# Study guide: a nanobody against a putative transcriptional regulator from Owenweeksia hongkongensis

Target, a putative transcriptional regulator (possibly one domain of it): MVRTGKIKALREQNEMTQEVLADFLNVSQPTYARMESGRQKLRVEQLFLLAHVFRVKPIELIDLSNVL
Starting binder, a nanobody: QVQLVESGGGSVQAGGSLRLSCAASGYTNNVLAYGWFRQAPGKEREGVAALQTVGGNTYYADSVKGRFTVSLDNAKNTVYLQMNSLKPEDTALYYCAAGQVKRKDILNPGKYAYWGQGTQVTVSA

This is the structural model for those sequences.
Amino acid sequence: MVRTGKIKALREQNEMTQEVLADFLNVSQPTYARMESGRQKLRVEQLFLLAHVFRVKPIELIDLSNVL
Amino acid sequence: QVQLVESGGGSVQAGGSLRLSCAASGYTNNVLAYGWFRQAPGKEREGVAALQTVGGNTYYADSVKGRFTVSLDNAKNTVYLQMNSLKPEDTALYYCAAGQVKRKDILNPGKYAYWGQGTQVTVSA
């Protein structure tokens, strides 16, 4: 499960707009907004790119509670 | 806050080369783009070269393509502009800038948040 709430918090902490992150993911801003709200799934490569942008490990963006 | 300090400017004859450096310090982890900009007397500030910090893509103004190369040394947080085959029209004050800038705006000086003081480049005929 992707931690969309943490993704939103990291974006806000870094003072980034949804439009800037949509650009880095090569998607529209409305598409990014749906992904950040959990209304659309992120692909694995998009998750890795966000982890790079936020300078965190990809595991920090994933909720593993259901598998542990 | 990001601090930027340019160096490496100077005078050179046409056909010569210079390498500019821009040392970045402070909270550089949020920087998504570094850009080089220039302003000649009486002209608007213009984009010269820029790069994205994630993915490493580089972008150049048409007037400098093939002559200038922008690069980033992540270990030193230093951006370089290698300027070859310099022409008198390259004479300007060169600025380093940093920000969270989209690809379409990456050569637009109005979209960058942090700026250095500039370094003068003078190319004589």

Residues are numbered sequentially along each chain. The site on the target combines helix residues (Gln13, Asn14, Glu19, Val20, Asp23, Phe24, Leu49, His52, Val53) with loop residues (Glu15, Met16, Thr17, Asn26, Arg55). It therefore offers greasy patches beside acidic ones. The nanobody meets it with its three variable loops, CDR1, CDR2 and CDR3.

Nobody has measured binding here: every structure and every effect below is computed by a structure prediction model. Each round tests one or more mutations on the reference, the best design so far.

## Leu32Tyr

Problem: Leu32 sits in CDR1 of the starting design, the first reference. What happens when it becomes tyrosine?

Solution: Leu32Tyr ranks far worse, so the reference stays. Leu32 packs against the target's Met16 and Phe24, whereas the model cannot place Tyr32 with confidence. Perhaps the larger, more polar ring suits this greasy spot poorly.

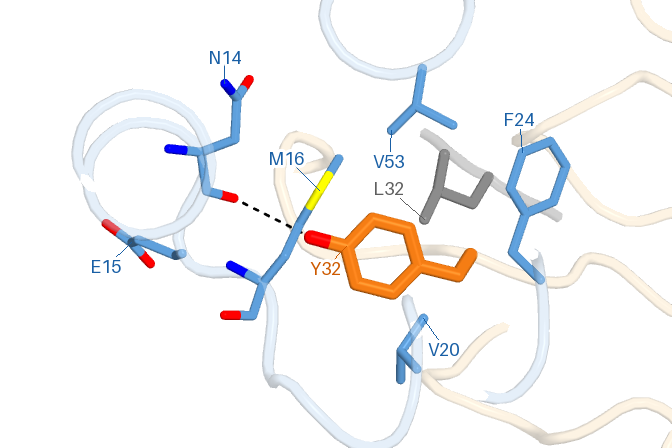
Close-up of Leu32Tyr, with the old side chain gray, the new one orange and target residues Asn14, Glu15, Met16, Val20, Phe24 and Val53 blue. Throughout, dashed lines are the polar contacts of just the one model drawn; the discussion ignores those that don't recur across predictions.

## Asn29Ser/Gln52Arg

Problem: Two mutations arrive together, Asn29Ser in CDR1 and Gln52Arg in CDR2. How does the pair compare with the reference?

Solution: The pair is predicted to improve binding and becomes the new reference. Yet the listed contacts hardly move: residue 29 still packs on the target's Arg55 and hydrogen-bonds to it through its own backbone, and residue 52 still packs on Phe24. The contacts do not explain the gain, nor can it be assigned to either mutation.

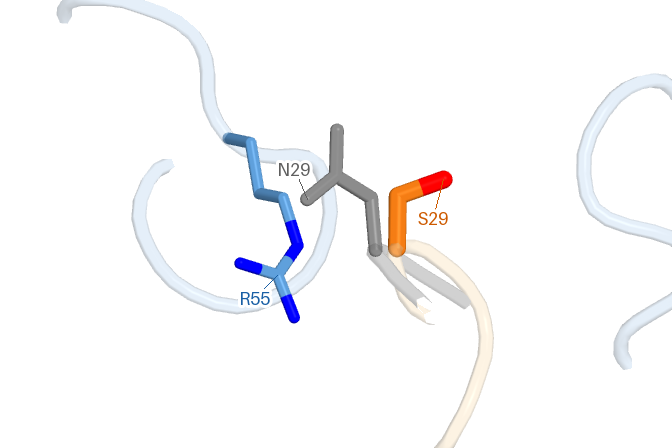
Close-up of Asn29Ser beside target residue Arg55.

## Ser29Thr

Problem: Serine and threonine both carry a hydroxyl, but threonine adds a methyl group. Does Ser29Thr, in CDR1, change the ranking?

Solution: Ser29Thr ranks about level with the reference, which is kept. Thr29 still packs on the target's Arg55, though the backbone hydrogen bond to that residue is no longer seen. That bond is probably not decisive.

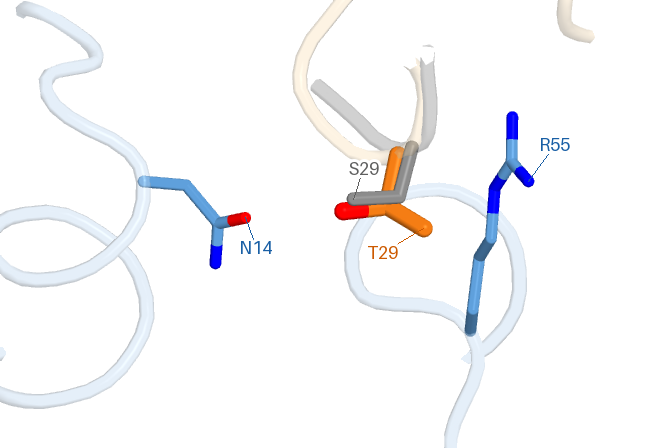
Close-up of Ser29Thr with target residues Asn14 and Arg55.

## Tyr27Lys/Val54Tyr

Problem: Tyr27Lys changes CDR1 while Val54Tyr changes CDR2. Where does the double mutant land?

Solution: It ranks worse and is set aside. Tyr27 only grazes the target's Asn14, and Lys27 has no lasting contact at all. Val54 packs on Phe24, His52 and Val53; Tyr54 keeps the first two and swaps Val53 for Leu49. Binder residue Arg103 also gains packing on Asn26, without rescuing the rank. A polar hydroxyl may sit less well than valine on this greasy patch, but the two mutations are not separated.

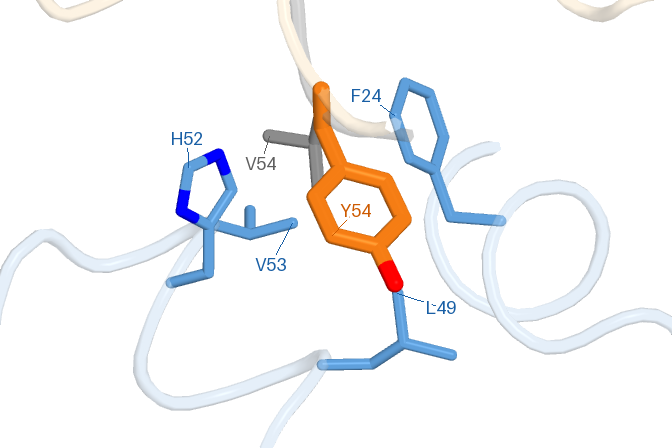
Close-up of Val54Tyr with target residues Phe24, Leu49, His52 and Val53.

## Thr28Tyr/Arg103Met

Problem: Thr28Tyr puts an aromatic ring in CDR1, and Arg103Met removes a positive charge from CDR3. What is the combined effect?

Solution: Together they are predicted to impair binding, and the reference stands. Residue 28 makes only slight contact with the target's Arg55 either way. Arg103 has far more to lose: its side chain forms a salt bridge with Asp23, hydrogen-bonds to that residue's backbone and to Asn26, and packs on Asp23. Met103 retains just the hydrogen bond from its own backbone to Asp23. Binder residue Asn30 gains a hydrogen bond to the backbone of Asn14. Loss of charge pairing is a likely reason, though the mutations were tested only as a pair.

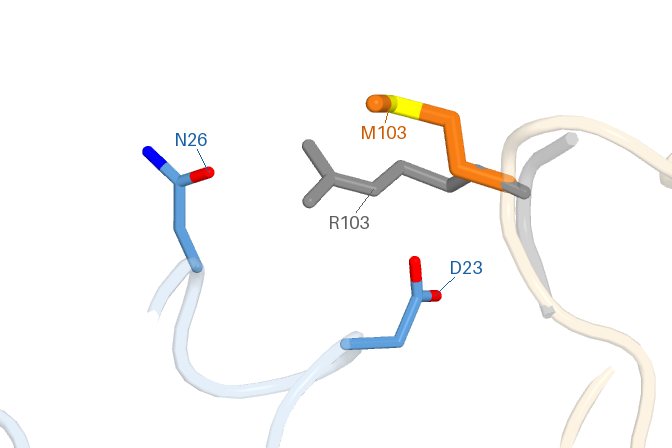
Close-up of Arg103Met with target residues Asp23 and Asn26.

## Tyr27Trp

Problem: Tyr27, in CDR1, is replaced by tryptophan, a larger aromatic residue. Better, worse or level?

Solution: Tyr27Trp ranks better and is carried forward as the reference. Where Tyr27 only grazed the target's Asn14, Trp27 packs on both Asn14 and Glu15. The bigger ring system plausibly covers more of this edge.

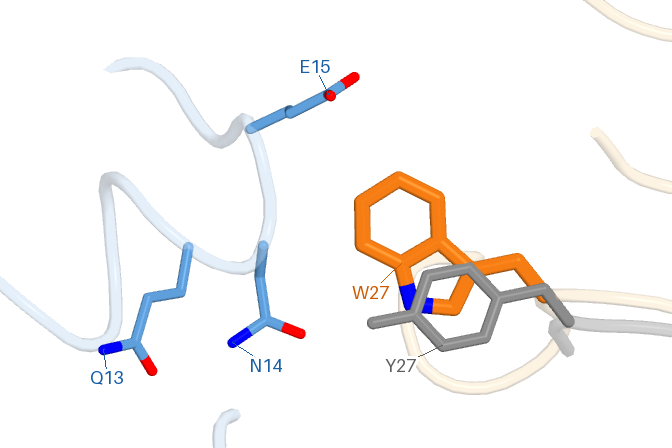
Close-up of Tyr27Trp with target residues Gln13, Asn14 and Glu15.

## Ser29Ile/Gln100Tyr

Problem: Ser29Ile in CDR1 is combined with Gln100Tyr in CDR3. How does the reference respond?

Solution: Binding is predicted to be badly impaired, so the reference does not change. Ser29 packs on the target's Arg55 and bonds to it through its backbone; the side chain of Gln100 hydrogen-bonds to the backbone of Asn14 and packs on Met16. Neither replacement is placed reliably. Tyrosine's bulk may not fit where glutamine did, but the blame cannot be divided.

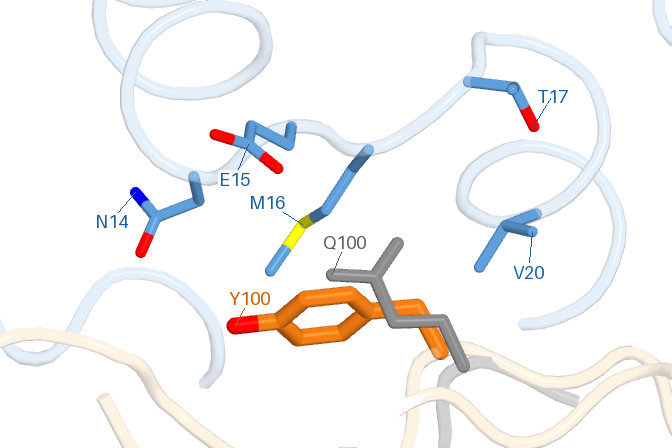
Close-up of Gln100Tyr with target residues Asn14, Glu15, Met16, Thr17 and Val20.

## Lys102Leu

Problem: Lys102 lies in CDR3, near acidic target residues. What follows when leucine takes away its charge?

Solution: Lys102Leu is predicted to improve binding and becomes the reference. In the starting design Lys102 had a salt bridge with the target's Glu19, but in this round's reference it only packs on Val20 and Asp23. Leu102 packs on both and on Glu19. Elsewhere in the binder, Asn30 gains a hydrogen bond to the backbone of Asn14, and Leu32 now packs on Val20. A nonpolar side chain probably suits the neighborhood of Val20.

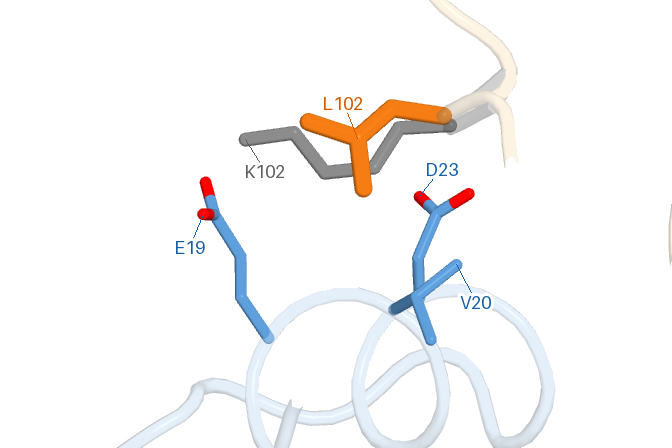
Close-up of Lys102Leu with target residues Glu19, Val20 and Asp23.

## Leu102Asn

Problem: The same CDR3 position now receives asparagine, which is polar but uncharged. Does Leu102Asn hold its rank?

Solution: No, it ranks worse, and Leu102 stays. Of the leucine's contacts with the target's Glu19, Val20 and Asp23, only the packing on Asp23 survives. A polar amide is likely a poor substitute beside Val20.

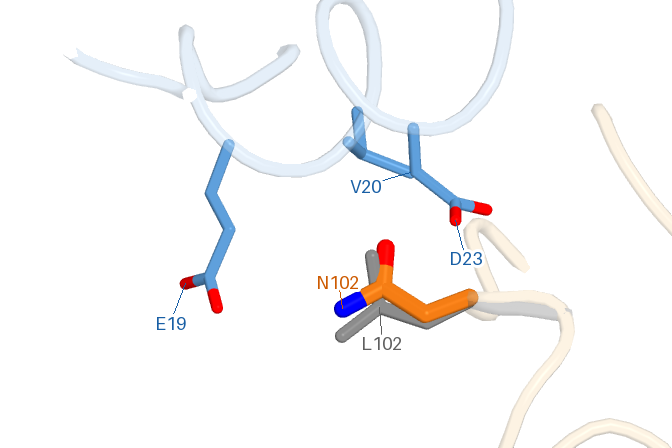
Close-up of Leu102Asn with target residues Glu19, Val20 and Asp23.

## Arg52His

Problem: In CDR2, Arg52 gives way to histidine, which is shorter and usually carries less charge. What does that do?

Solution: Arg52His ranks worse, leaving the reference in place. Arg52 now forms a salt bridge with the target's Asp23 as well as packing on Phe24; His52 keeps only the packing. The missing charge pair is the probable cause.

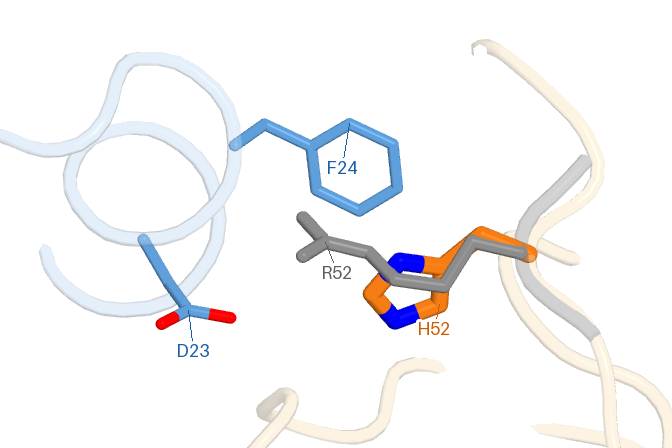
Close-up of Arg52His with target residues Asp23 and Phe24.

## Val101Asp/Leu102Thr

Problem: Two neighbors in CDR3 change at once, Val101Asp and Leu102Thr. How does the double mutant fare?

Solution: It falls far below the reference, which is retained. Val101 makes only slight contact with the target's Val20, while Leu102 packs on Glu19, Val20 and Asp23. Neither new residue has a trustworthy position. A negative charge near Glu19 and Asp23 would be expected to repel, but Leu102 is lost too, so the cause stays open.

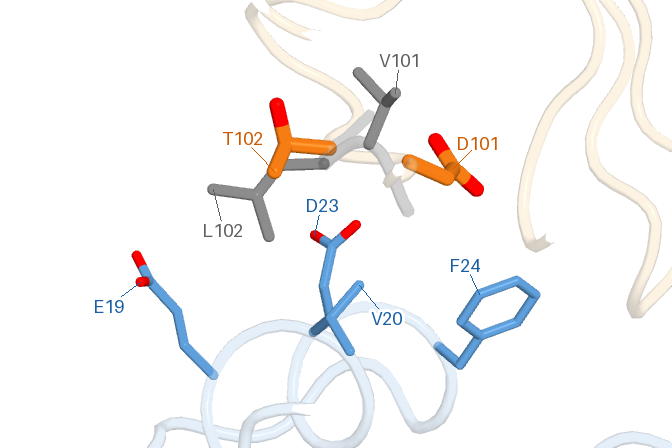
Close-up of Val101Asp/Leu102Thr, laid onto the earlier design's pose, with target residues Glu19, Val20, Asp23 and Phe24.

## Arg52Gly

Problem: Arg52Gly strips the side chain from this CDR2 position altogether. What is the consequence?

Solution: Predicted binding suffers heavily, and the mutation is dropped. Both the salt bridge with the target's Asp23 and the packing on Phe24 vanish, and binder residue Leu32 loses its packing on Val20. Glycine simply has no side chain with which to make such contacts.

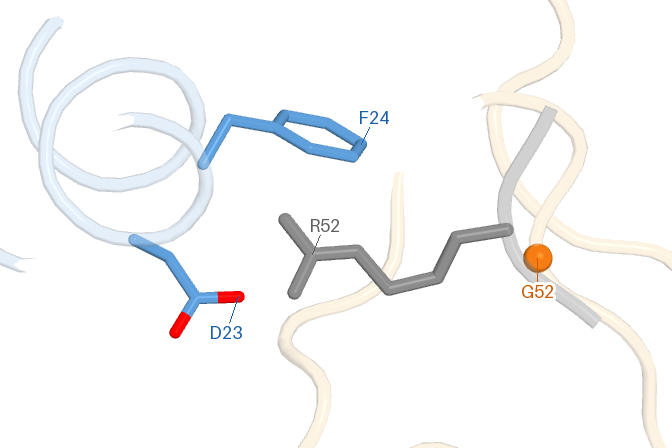
Close-up of Arg52Gly with target residues Asp23 and Phe24.

## Leu32Lys

Problem: Leu32, in CDR1, is tested again, this time as lysine. Can a long, charged chain serve here?

Solution: Leu32Lys ranks far worse, and the reference is unchanged. Leu32 packs on the target's Met16, Val20 and Phe24; Lys32 cannot be positioned with confidence. Burying a charge among greasy residues is generally costly, which may be the reason.

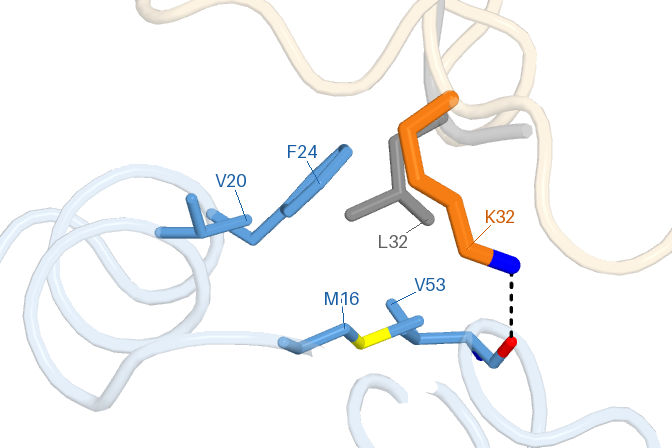
Close-up of Leu32Lys with target residues Met16, Val20, Phe24 and Val53.

## Leu102Ala

Problem: Alanine is nonpolar like leucine, but much smaller. Is it enough at position 102 in CDR3?

Solution: It is not: Leu102Ala ranks far worse and goes no further. Ala102 packs only on the target's Asp23, losing Glu19 and Val20, and binder residue Leu32 also loses Val20. Two gains, a backbone hydrogen bond from Ser29 to Arg55 and a salt bridge from Lys104 to Glu19, do not compensate. Alanine is probably too short to fill the space.

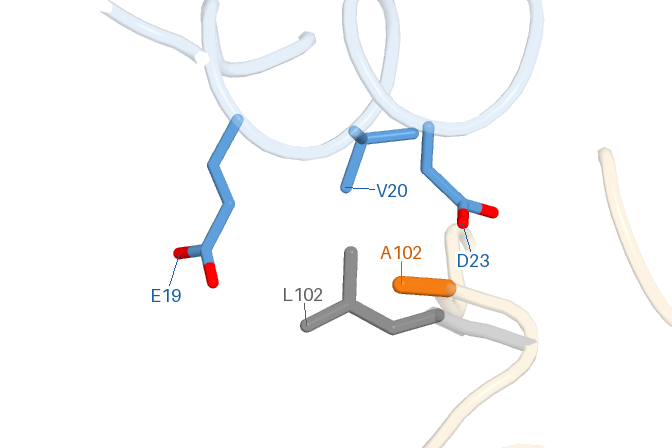
Close-up of Leu102Ala with target residues Glu19, Val20 and Asp23.

## Gln100Val/Arg103Ser

Problem: Gln100Val and Arg103Ser both shorten side chains in CDR3. What becomes of the reference's ranking?

Solution: The double mutant ranks far worse, so the reference holds. At stake are Gln100's hydrogen bond to the backbone of the target's Asn14 and its packing on Met16, plus Arg103's salt bridge and hydrogen bonds with Asp23 and its bond to Asn26. Neither replacement is modelled confidently. Valine cannot hydrogen-bond through its side chain and serine has no charge, but their shares cannot be separated.

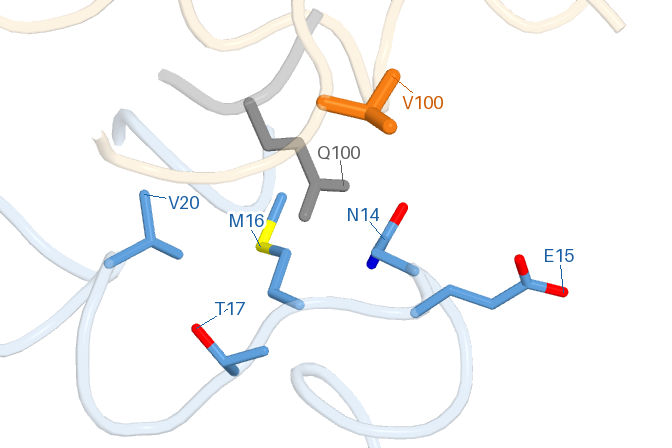
Close-up of Gln100Val, laid onto the earlier design's pose, with target residues Asn14, Glu15, Met16, Thr17 and Val20.

## Val54Phe

Problem: Val54, in CDR2, becomes phenylalanine, which is nonpolar but bulkier. Does the extra size help?

Solution: Val54Phe is predicted to impair binding and is not adopted. Val54 packs on the target's Leu49, His52 and Val53; Phe54 reaches Phe24 and His52 instead. Binder residue Asn30 also loses its hydrogen bond to the backbone of Asn14. The ring may be too large for this spot.

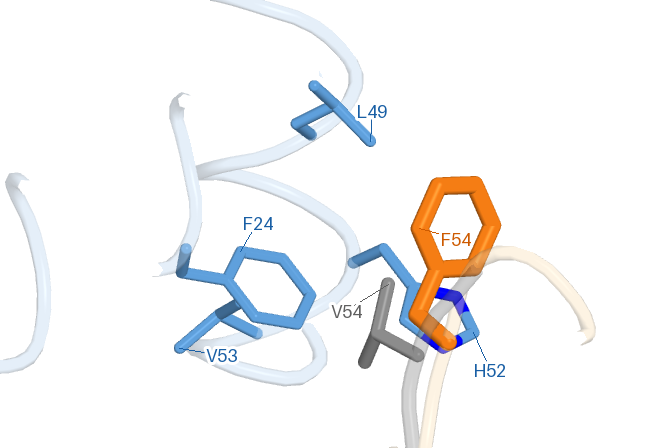
Close-up of Val54Phe with target residues Phe24, Leu49, His52 and Val53.

## The final design

The overall best is the reference left by Lys102Leu. It carries Tyr27Trp, Asn29Ser, Gln52Arg and Lys102Leu, and is predicted to bind far better than the starting design, with moderate confidence in its modelled interface.

Final binder: QVQLVESGGGSVQAGGSLRLSCAASGWTSNVLAYGWFRQAPGKEREGVAALRTVGGNTYYADSVKGRFTVSLDNAKNTVYLQMNSLKPEDTALYYCAAGQVLRKDILNPGKYAYWGQGTQVTVSA

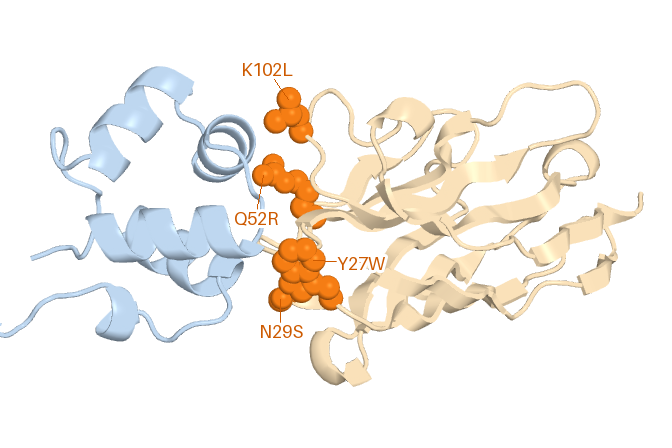
The whole final complex, with the target pale blue, the binder pale orange and the side chains that differ from the start as orange spheres.

## What this target wants from a binder

The predictions favor a greasy core ringed by positive charge. At position 32, keep leucine against Met16, Val20 and Phe24; tyrosine and lysine both rank far worse. Position 102 favors a side chain that is both nonpolar and long enough to reach Glu19, Val20 and Asp23: leucine outranks lysine, asparagine and alanine. At 54, compact valine is preferred to phenylalanine, and probably to tyrosine, which was tested only in a pair.

Arginine at 52 should stay to face Asp23, since histidine and glycine both rank lower. Arg103 appears to play a similar role, and Gln100 seems valuable for its hydrogen bond to Asn14, but both were altered only alongside other mutations. Tryptophan at 27 is favored for covering Asn14 and Glu15. Position 29 tolerates serine or threonine equally well; isoleucine is doubtful, having failed only in company.

Avoid, then, charge or added polarity in the greasy core, side chains too short to span it, and the loss of positive charge opposite Asp23.